# Substitutions in a nanobody designed against a DUF892 family protein

The starting design is a 114-residue nanobody (VHH) that sits against a mostly helical, acidic surface of a DUF892 family protein from Hyphomicrobiales. All structures and outcomes here come from computation, and none has been checked by experiment.

Target sequence: MSEDHNAEFDCAGADSLESRAMALVNPASGLANDFLNVYNEILMLIELLPTMPELADDIAAWRPTSYRAYFLQSPLPGSAEALSVYARLDPGFRALFEASVEKLAECGVGAVDAISRAVASGAGDCGEQISEICAQATAHLRGRLHAAELLINHGHLVEGRDPQAIANELFSAA

Starting nanobody: DVQLQESGGGLVQAGGSLRLSCAASGSVSRFFLMGWWRQAPGKEREFVARIRKDGSIKLADSVKGRFTISIDSAENTLALQMNRLKPEDTAVYYCFALRGGAYWGQGTQVTVSS

Predicted structure:
């Protein structure tokens, strides 16, 4: 790991590149669980809002990200190498993951919008109203987040089953 | 898991200053948000200050102009500089962090005497 002015890939070590990427990505899928922290954060903010109303501004400021955008800006060692792995994934599997992330992002933005409107309308003055809105939002977010987690955790290696088949089952059951 | 440990609390005269620190087991630069809440005896926990990863700061009205929140990346700590302390600031101060989960420290006692 280098903190220097190294703006370029470390071309001297292909093994070093893959080693850094392998430390970051889940071997079942080639995807990094760290990406999901963005969405876990909004889920947690929404769950906390009824008892920590000061977090409403932080919910309003939350923005979704794509897998590529997340790692392009990430300070984690191996982020650029993880993007290289991502580009080499089976295109069908990658597209399915991206579709799952798109639905999760839409759900997150929808939750932020609903909560921000409720707060602006005075629902935050009645804890029961805001609690109900937050509970509904977290239920939707948990479902979409779980689908993305299963793709990352059970990609090619879950019981020898094809990751595409697993993902199809998950999305049809939702 | 993230672990948080507060330090810097103690007894101080009204008008005095204290600096609280919160050490984290993970890099503080990666948290979406870190902050401070406090709880006085017999009262509910109340918000003091928070700082987001992008540097945006929010302070409770009761501490604006007196308290400053900051991240020290070199020390990997969250800090709360508390100036012109009042007896009403007496409380246990808790560090809070958000990164994929919500984490609280154990708290540090601040006591302000007149």
């Amino acid at each position: 790991m280098s903190e220097d002015h190294n703006a370029e890939f470390d071309c001297a070590g292909a093994d070093s590149l893959e080693s850094r990427a392998m430390a970051l990505v889940n071997p079942a899928s080639g995807l990094a669980n760290d990406f999901l922290n963005v969405y876990n954060e909004i889920l947690m903010l929404i769950e906390l809002l009824p008892t920590m109303p000061e977090l409403a501004d932080d919910i309003a400021a939350w923005r979704p990200t794509s897998y590529r955008a997340y790692f392009l800006q990430s300070p984690l060692p191996g982020s650029a190498e993880a993007l290289s792995v991502y580009a080499r994934l089976d295109p069908g599997f990658r597209a399915l993951f991206e579709a799952s992330v798109e639905k999760l992002a839409e759900c997150g933005v929808g939750a932020v919008d609903a909560i921000s409107r409720a707060v602006a309308s005075g629902a935050g003055d009645c804890g029961e109203q805001i609690s109900e809105i937050c509970a509904q939002a977290t239920a939707h977010l948990r479902g979409r987040l779980h689908a993305a987690e299963l793709l990352i955790n059970h990609g090619h290696l879950v019981e020898g089953r094809d990751p595409q088949a697993i993902a199809n089952e998950l999305f049809s059951a939702a | 898991d993230v672990q948080l440990q507060e330090s810097g609390g103690g007894l101080v005269q009204a008008g005095g200053s204290l600096r609280l620190s919160c050490a984290a087991s993970g890099s503080v630069s990666r948290f979406f948000l870190m902050g401070w809440w406090r709880q006085a005896p017999g009262k509910e926990r109340e918000f003091v200050a928070r700082i987001r990863k992008d540097g945006s700061i929010k302070l409770a009205d009761s501490v604006k102009g007196r308290f400053t929140i900051s991240i020290d990346s070199a020390e990997n700590t969250l800090a709360l500089q508390m100036n012109r302390l009042k007896p009403e600031d007496t409380a246990v101060y808790y560090c809070f962090a958000l990164r994929g989960g919500a984490y609280w420290g154990q708290g540090t006692q601040v006591t302000v005497s007149s």

Residues are numbered sequentially along each chain, not by an antibody scheme. In CDR1, Arg30 forms a salt bridge with target Asp34 and rests on Leu76, Phe32 lies against Glu41 and Leu45, and Leu33 meets Asp58. In CDR2, Arg50 and Arg52 both pair with target Asp58, while Lys58 reaches Asp57 and the backbone of Glu54. Phe96 and Leu98 of CDR3, with framework Trp37 and Trp104, cover a hydrophobic patch of target Met44, Leu45, Leu48, Met52 and Leu55. Framework Phe47 lies against target Glu54.

Each candidate is made from, and compared with, the best design so far, called the parent. Substitutions are always in the nanobody.

1. Gly101 to Asp changes a CDR3 residue that only grazes target Met44. By the model, the candidate is more likely to bind, and it becomes the parent. Asp101 touches Met44 just as lightly, but its neighbours engage: the Gly100 backbone forms a hydrogen bond to target Glu41, and Ala102 packs against Met44. The benefit is probably indirect, with a less flexible residue settling the loop into a useful shape.

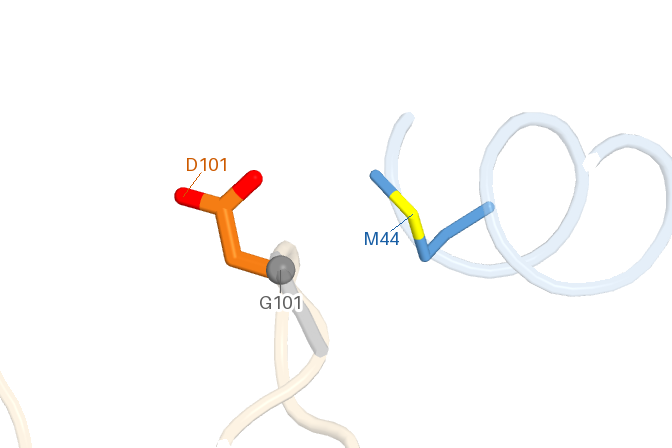
Gly101 to Asp beside target Met44, with the old residue in gray, the new side chain in orange and the target's residues in blue. Each close-up shows one of several predicted models, with close polar atoms joined by dashes; the text goes by what most predictions agree on, which may be fewer bonds.

2. Ser29 to Leu alters a CDR1 position with no stable contact to the target. The predicted likelihood of binding is essentially unchanged, and the parent stays. Leu29 finds no lasting partner either, so the added hydrophobic surface apparently has nothing to bury itself against.

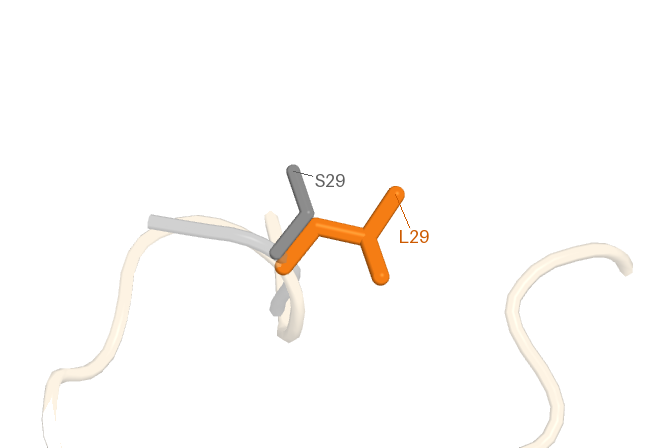
Ser29 to Leu, with no target residue near enough to be drawn.

3. Arg52 to Met in CDR2 is combined with Gly100 to Tyr in CDR3. In the parent, Arg52 makes a salt bridge with target Asp58, and the Gly100 backbone bonds to Glu41. The model finds this candidate far less likely to bind. Met52 of the nanobody only brushes Asp58, and Tyr100 sits loosely by Asn37 and Met44. Leu98 gains target Leu48, but Arg30 loses Asp34 and Leu76, and Leu33 loses Asp58. Two polar anchors disappear together and the pose seems to shift, so neither substitution can be singled out.

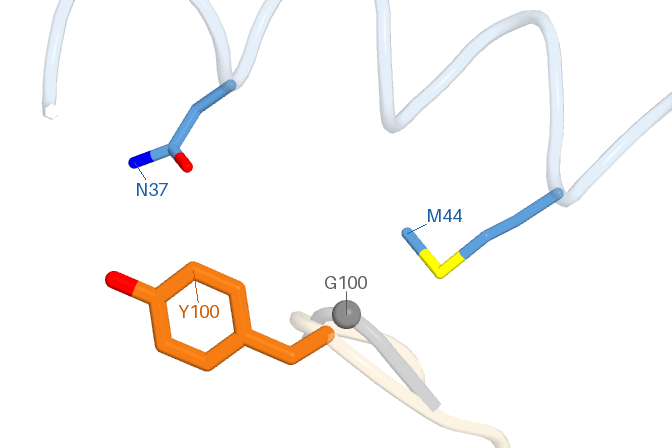
Gly100 to Tyr near target Asn37 and Met44, with the old binder laid onto the new pose.

4. Arg99 to Pro and Ala102 to Pro both fall in CDR3, where Arg99 lightly touches target Asn37 and Glu41 and Ala102 rests on Met44. Binding is predicted to be less likely. Pro99 has no stable contact, and Pro102 lies against target Leu48 instead of Met44. Leu98 also reaches Leu48, while Phe96 loses it, and CDR1 gives up its packing on Leu76 and Asp58. Proline restricts the backbone, and the pair may hold the loop in a shape that suits the rest of the interface less well.

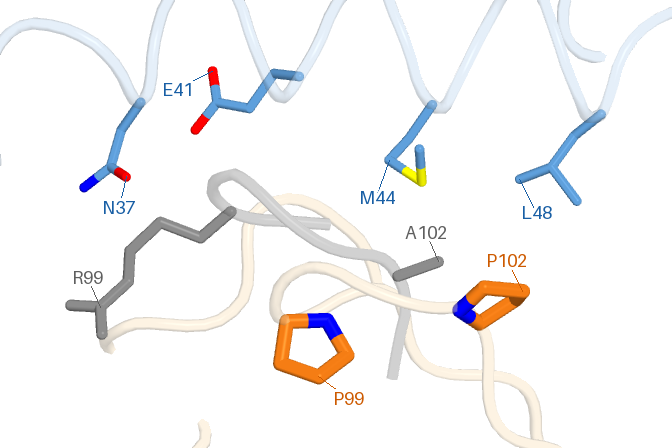
Arg99 to Pro and Ala102 to Pro, with target Asn37, Glu41, Met44 and Leu48.

5. Phe32 to Ala in CDR1 accompanies Arg99 to Phe in CDR3. Phe32 packs against target Glu41 and Leu45, whereas Arg99 just skims Asn37 and Glu41. The candidate is more likely to bind in the model and becomes the parent, keeping Asp101. Ala32 retains Glu41 but not Leu45, and Phe99 makes the same slight contacts as the arginine. The contacts do not explain the gain, and it cannot be assigned to either substitution alone.

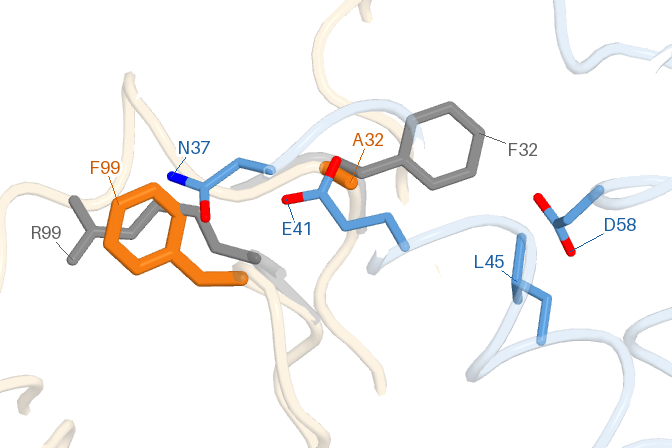
Phe32 to Ala and Arg99 to Phe, with target Asn37, Glu41, Leu45 and Asp58.

6. Gly100 to Met adds a side chain to the CDR3 residue whose backbone bonds to target Glu41. The model rates binding as less likely. Met100 packs against target Asn37 and Ala102 gains Leu48, but the hydrogen bond is gone and Leu98 loses the contact it makes with Glu41 in the parent. Glycine probably permits a close approach, or a backbone conformation, that a residue with a side chain cannot easily match.

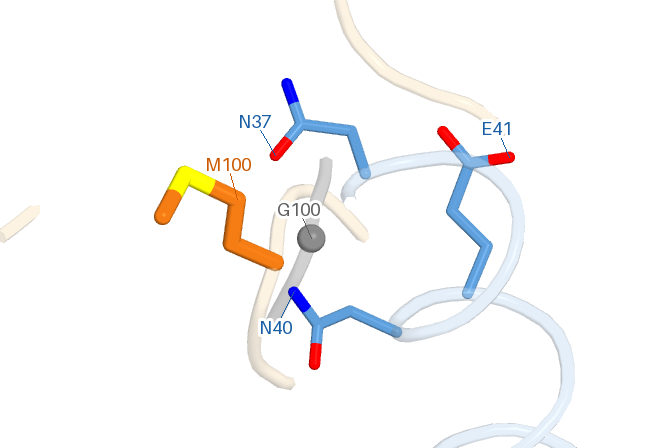
Gly100 to Met, with target Asn37, Asn40 and Glu41.

7. Arg50 to Tyr in CDR2 is paired with Leu98 to Glu in CDR3. Arg50 both packs against and forms a salt bridge with target Asp58, and Leu98 lies across Glu41, Met44 and Leu45. This candidate is much less likely to bind, by the model, which cannot place it reliably on the target. Either substitution could be responsible: tyrosine cannot balance the charge of Asp58, and glutamate would bring a negative charge to hydrophobic residues beside the acidic Glu41.

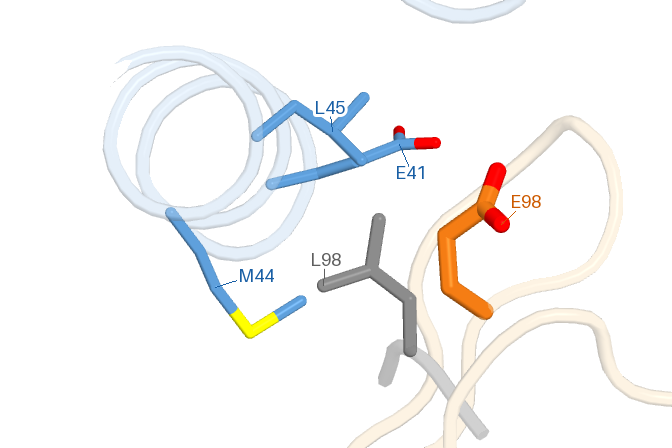
Leu98 to Glu, with target Glu41, Met44 and Leu45.

8. Ala32 to Val in CDR1 comes with Lys58 to Thr in CDR2. Ala32 rests on target Glu41, while Lys58 makes a salt bridge with Asp57 and a hydrogen bond to the Glu54 backbone. The predicted likelihood of binding falls sharply. Val32 still meets Glu41, but Thr58 has no lasting contact. Threonine lacks both the reach and the charge of lysine, which makes it the likelier cause, although a cost from valine is not excluded.

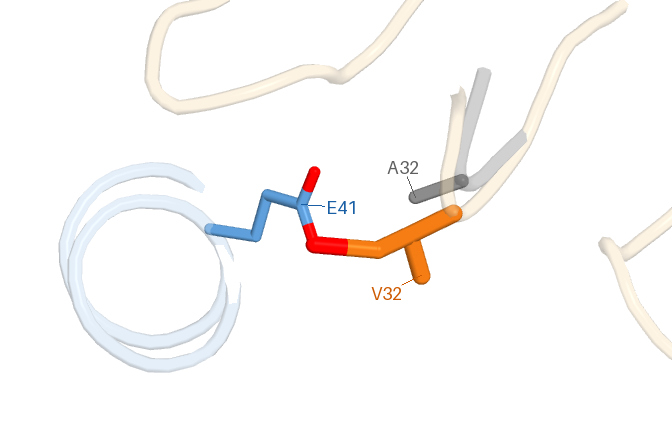
Ala32 to Val beside target Glu41.

9. Gly100 to His places a polar ring at the position that hydrogen-bonds to target Glu41 through its backbone. The candidate is modelled as less likely to bind. His100 makes only glancing contacts with target Asn37, Asn40 and Met44. As with methionine, both the hydrogen bond and the packing of Leu98 on Glu41 are lost, suggesting that the difficulty lies in having a side chain here, whatever its polarity.

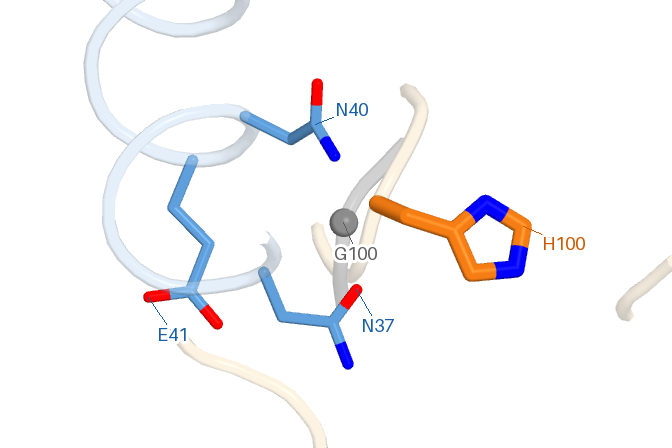
Gly100 to His, with target Asn37, Asn40 and Glu41.

10. Phe99 to Arg and Asp101 to Lys make CDR3 more positive. Phe99 lightly touches target Asn37 and Glu41, and Asp101 grazes Met44. According to the model, binding becomes less likely. Arg99 has no stable partner, Lys101 stays at the edge of Met44, and neither forms a salt bridge. Positive charge alone appears insufficient on this acidic surface, though the contacts change too little to explain the decline.

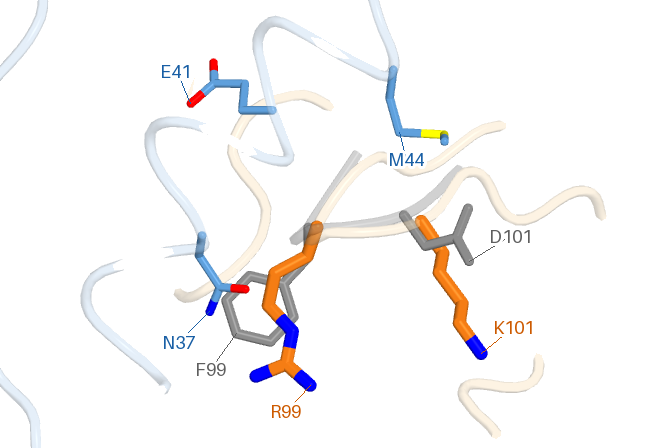
Phe99 to Arg and Asp101 to Lys, with target Asn37, Glu41 and Met44.

11. Arg50 to Gly and Leu98 to Tyr replace the CDR2 arginine paired with target Asp58 and the CDR3 leucine covering Glu41, Met44 and Leu45. The candidate is predicted to be far less likely to bind, and no dependable pose emerges. Glycine removes the charge and the packing at Asp58, while tyrosine may be too bulky for the leucine's place. As in candidate 7, the two positions change together, so their contributions remain unseparated.

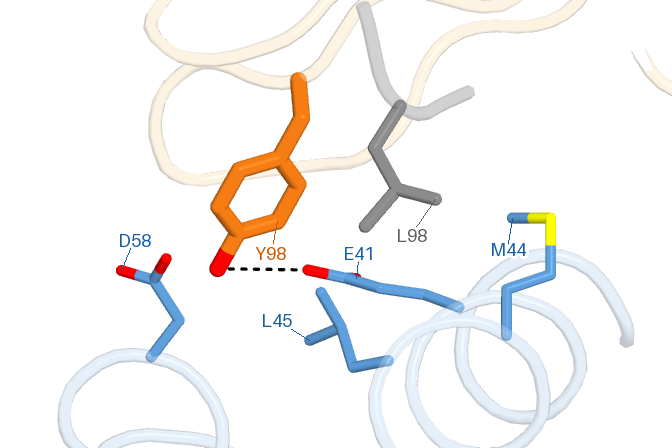
Leu98 to Tyr, with target Glu41, Met44, Leu45 and Asp58.

12. Phe96 to Tyr adds a hydroxyl to the CDR3 ring that packs against target Leu48 and Met52. By the model, binding is much less likely, and the nanobody's placement becomes uncertain. With no other substitution present, the effect traces to that one group. A plausible reading is that the ring fits snugly in hydrophobic surroundings, where a hydroxyl finds neither room nor a hydrogen-bond partner.

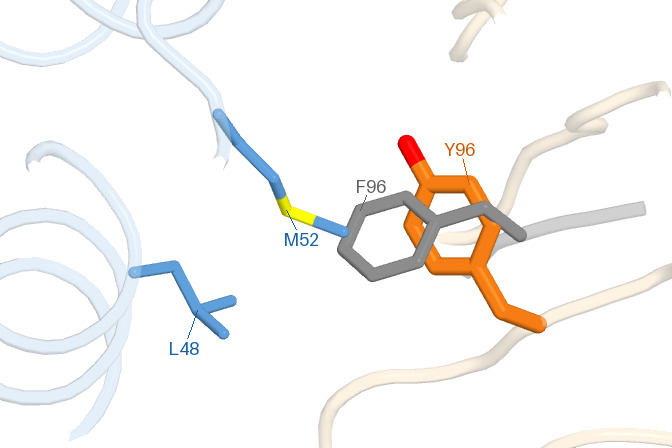
Phe96 to Tyr, with target Leu48 and Met52.

13. Gly100 to Lys introduces a positive side chain where the parent's backbone bonds to target Glu41. The model judges this candidate less likely to bind. Lys100 forms no salt bridge with Glu41 and instead lies against Asn37, much as methionine does. Ala102 again gains target Leu48, while the backbone bond and the Leu98 contact with Glu41 are lost. Three chemically different side chains giving the same losses point to a need for glycine itself.

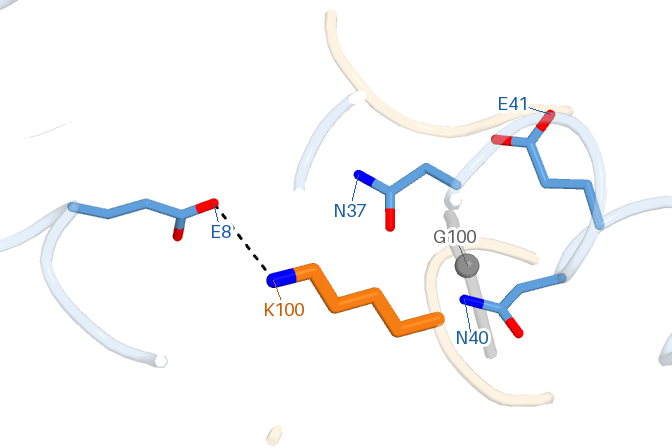
Gly100 to Lys, with target Glu8, Asn37, Asn40 and Glu41.

14. Phe99 to Arg is combined with Asp101 to Ser. In the parent, these CDR3 residues make only slight contacts, the first with target Asn37 and Glu41 and the second with Met44. The computed likelihood of binding drops. Arg99 does form a salt bridge with target Asp34, and Ser101 still grazes Met44, so the contacts do not account for the result. Together with candidate 10, this suggests that Phe99, Asp101 or both help indirectly, perhaps through loop shape.

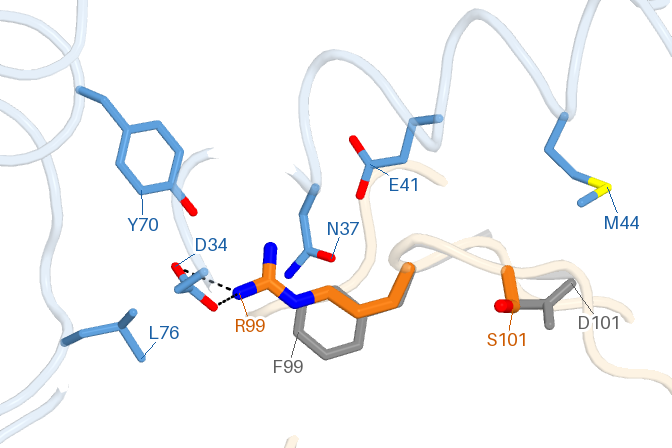
Phe99 to Arg and Asp101 to Ser, with target Asp34, Asn37, Glu41, Met44, Tyr70 and Leu76.

15. Leu33 to Pro changes the CDR1 residue that packs against target Asp58. The model makes this candidate far less likely to bind. Pro33 only brushes target Leu45, Leu55 and Asp58. Arg52 gains packing on Asp58, but Ala32 and Gly100 both lose Glu41, and Trp37 loses Leu55. Such scattered losses suggest that proline, which is shorter and lacks a backbone NH, distorts the end of CDR1 and unsettles the surrounding interface.

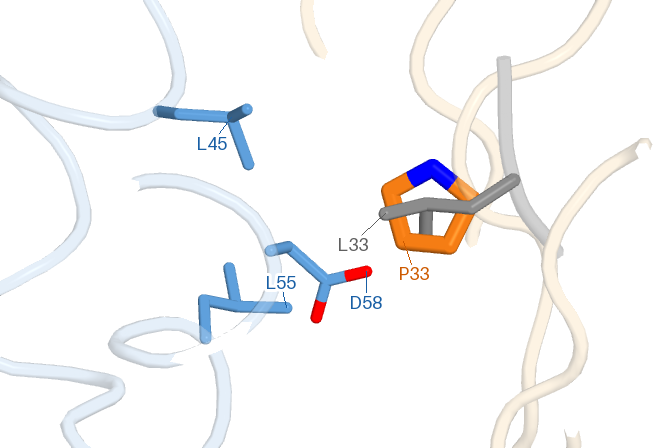
Leu33 to Pro, with target Leu45, Leu55 and Asp58.

16. Arg52 to Phe puts an aromatic ring in place of a CDR2 side chain that makes a salt bridge with target Asp58. Predicted binding becomes much less likely, and the model settles on no reliable pose. Phenylalanine cannot pair with a carboxylate, and Arg50 alone apparently does not compensate. The methionine in candidate 3 is consistent with a need for positive charge here.

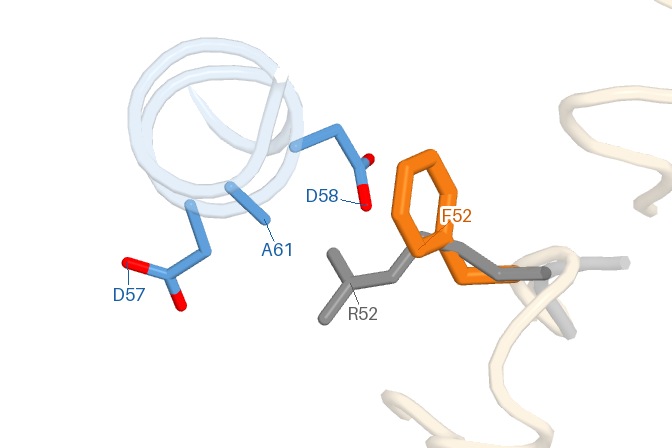
Arg52 to Phe, with target Asp57, Asp58 and Ala61.

The best design overall is candidate 5, which carries Phe32 to Ala, Arg99 to Phe and Gly101 to Asp. By the model, it is far more likely to bind than the starting design, and its interface is predicted with confidence.

Final nanobody: DVQLQESGGGLVQAGGSLRLSCAASGSVSRFALMGWWRQAPGKEREFVARIRKDGSIKLADSVKGRFTISIDSAENTLALQMNRLKPEDTAVYYCFALFGDAYWGQGTQVTVSS

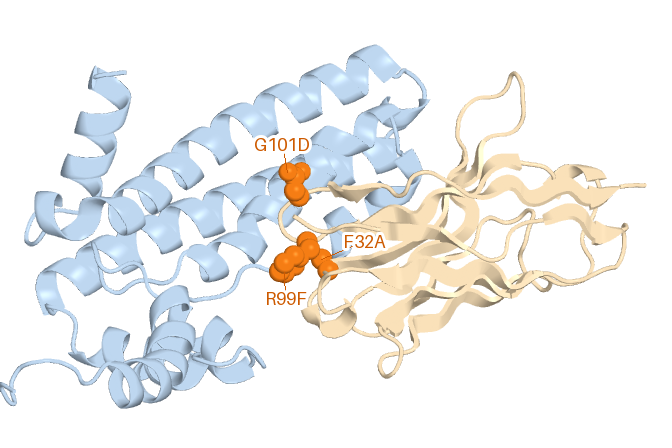
The whole final complex, with the target in pale blue, the nanobody in pale orange and the side chains that differ from the start as orange spheres.

Against this target, the predictions favor a hydrophobic core flanked by well-placed positive charges. Nanobody Phe96 and Leu98, supported by Trp37, Ala102 and Trp104, cover the patch from target Met44 to Leu55. Long basic side chains serve the acidic residues: Arg50 and Arg52 for target Asp58, Lys58 for Asp57, and Arg30 for Asp34. Leu33 and Phe47 add packing against target Asp58 and Glu54. Single substitutions support keeping Leu33, Arg52 and Phe96, whereas the evidence for Arg50, Lys58 and Leu98 comes only from pairs.

In CDR3, the predictions favor glycine at position 100, with its backbone bonded to target Glu41, and aspartate over glycine at 101. Ala32 and Phe99 are favored as a pair, and position 29 accepts leucine without benefit. They disfavor a side chain at 100, a hydroxyl on the ring at 96, proline at 33 or at 99 and 102 together, and the removal of the CDR2 salt bridges. Extra positive charge in CDR3 brings no predicted advantage in the candidates tried, even when it makes a new salt bridge.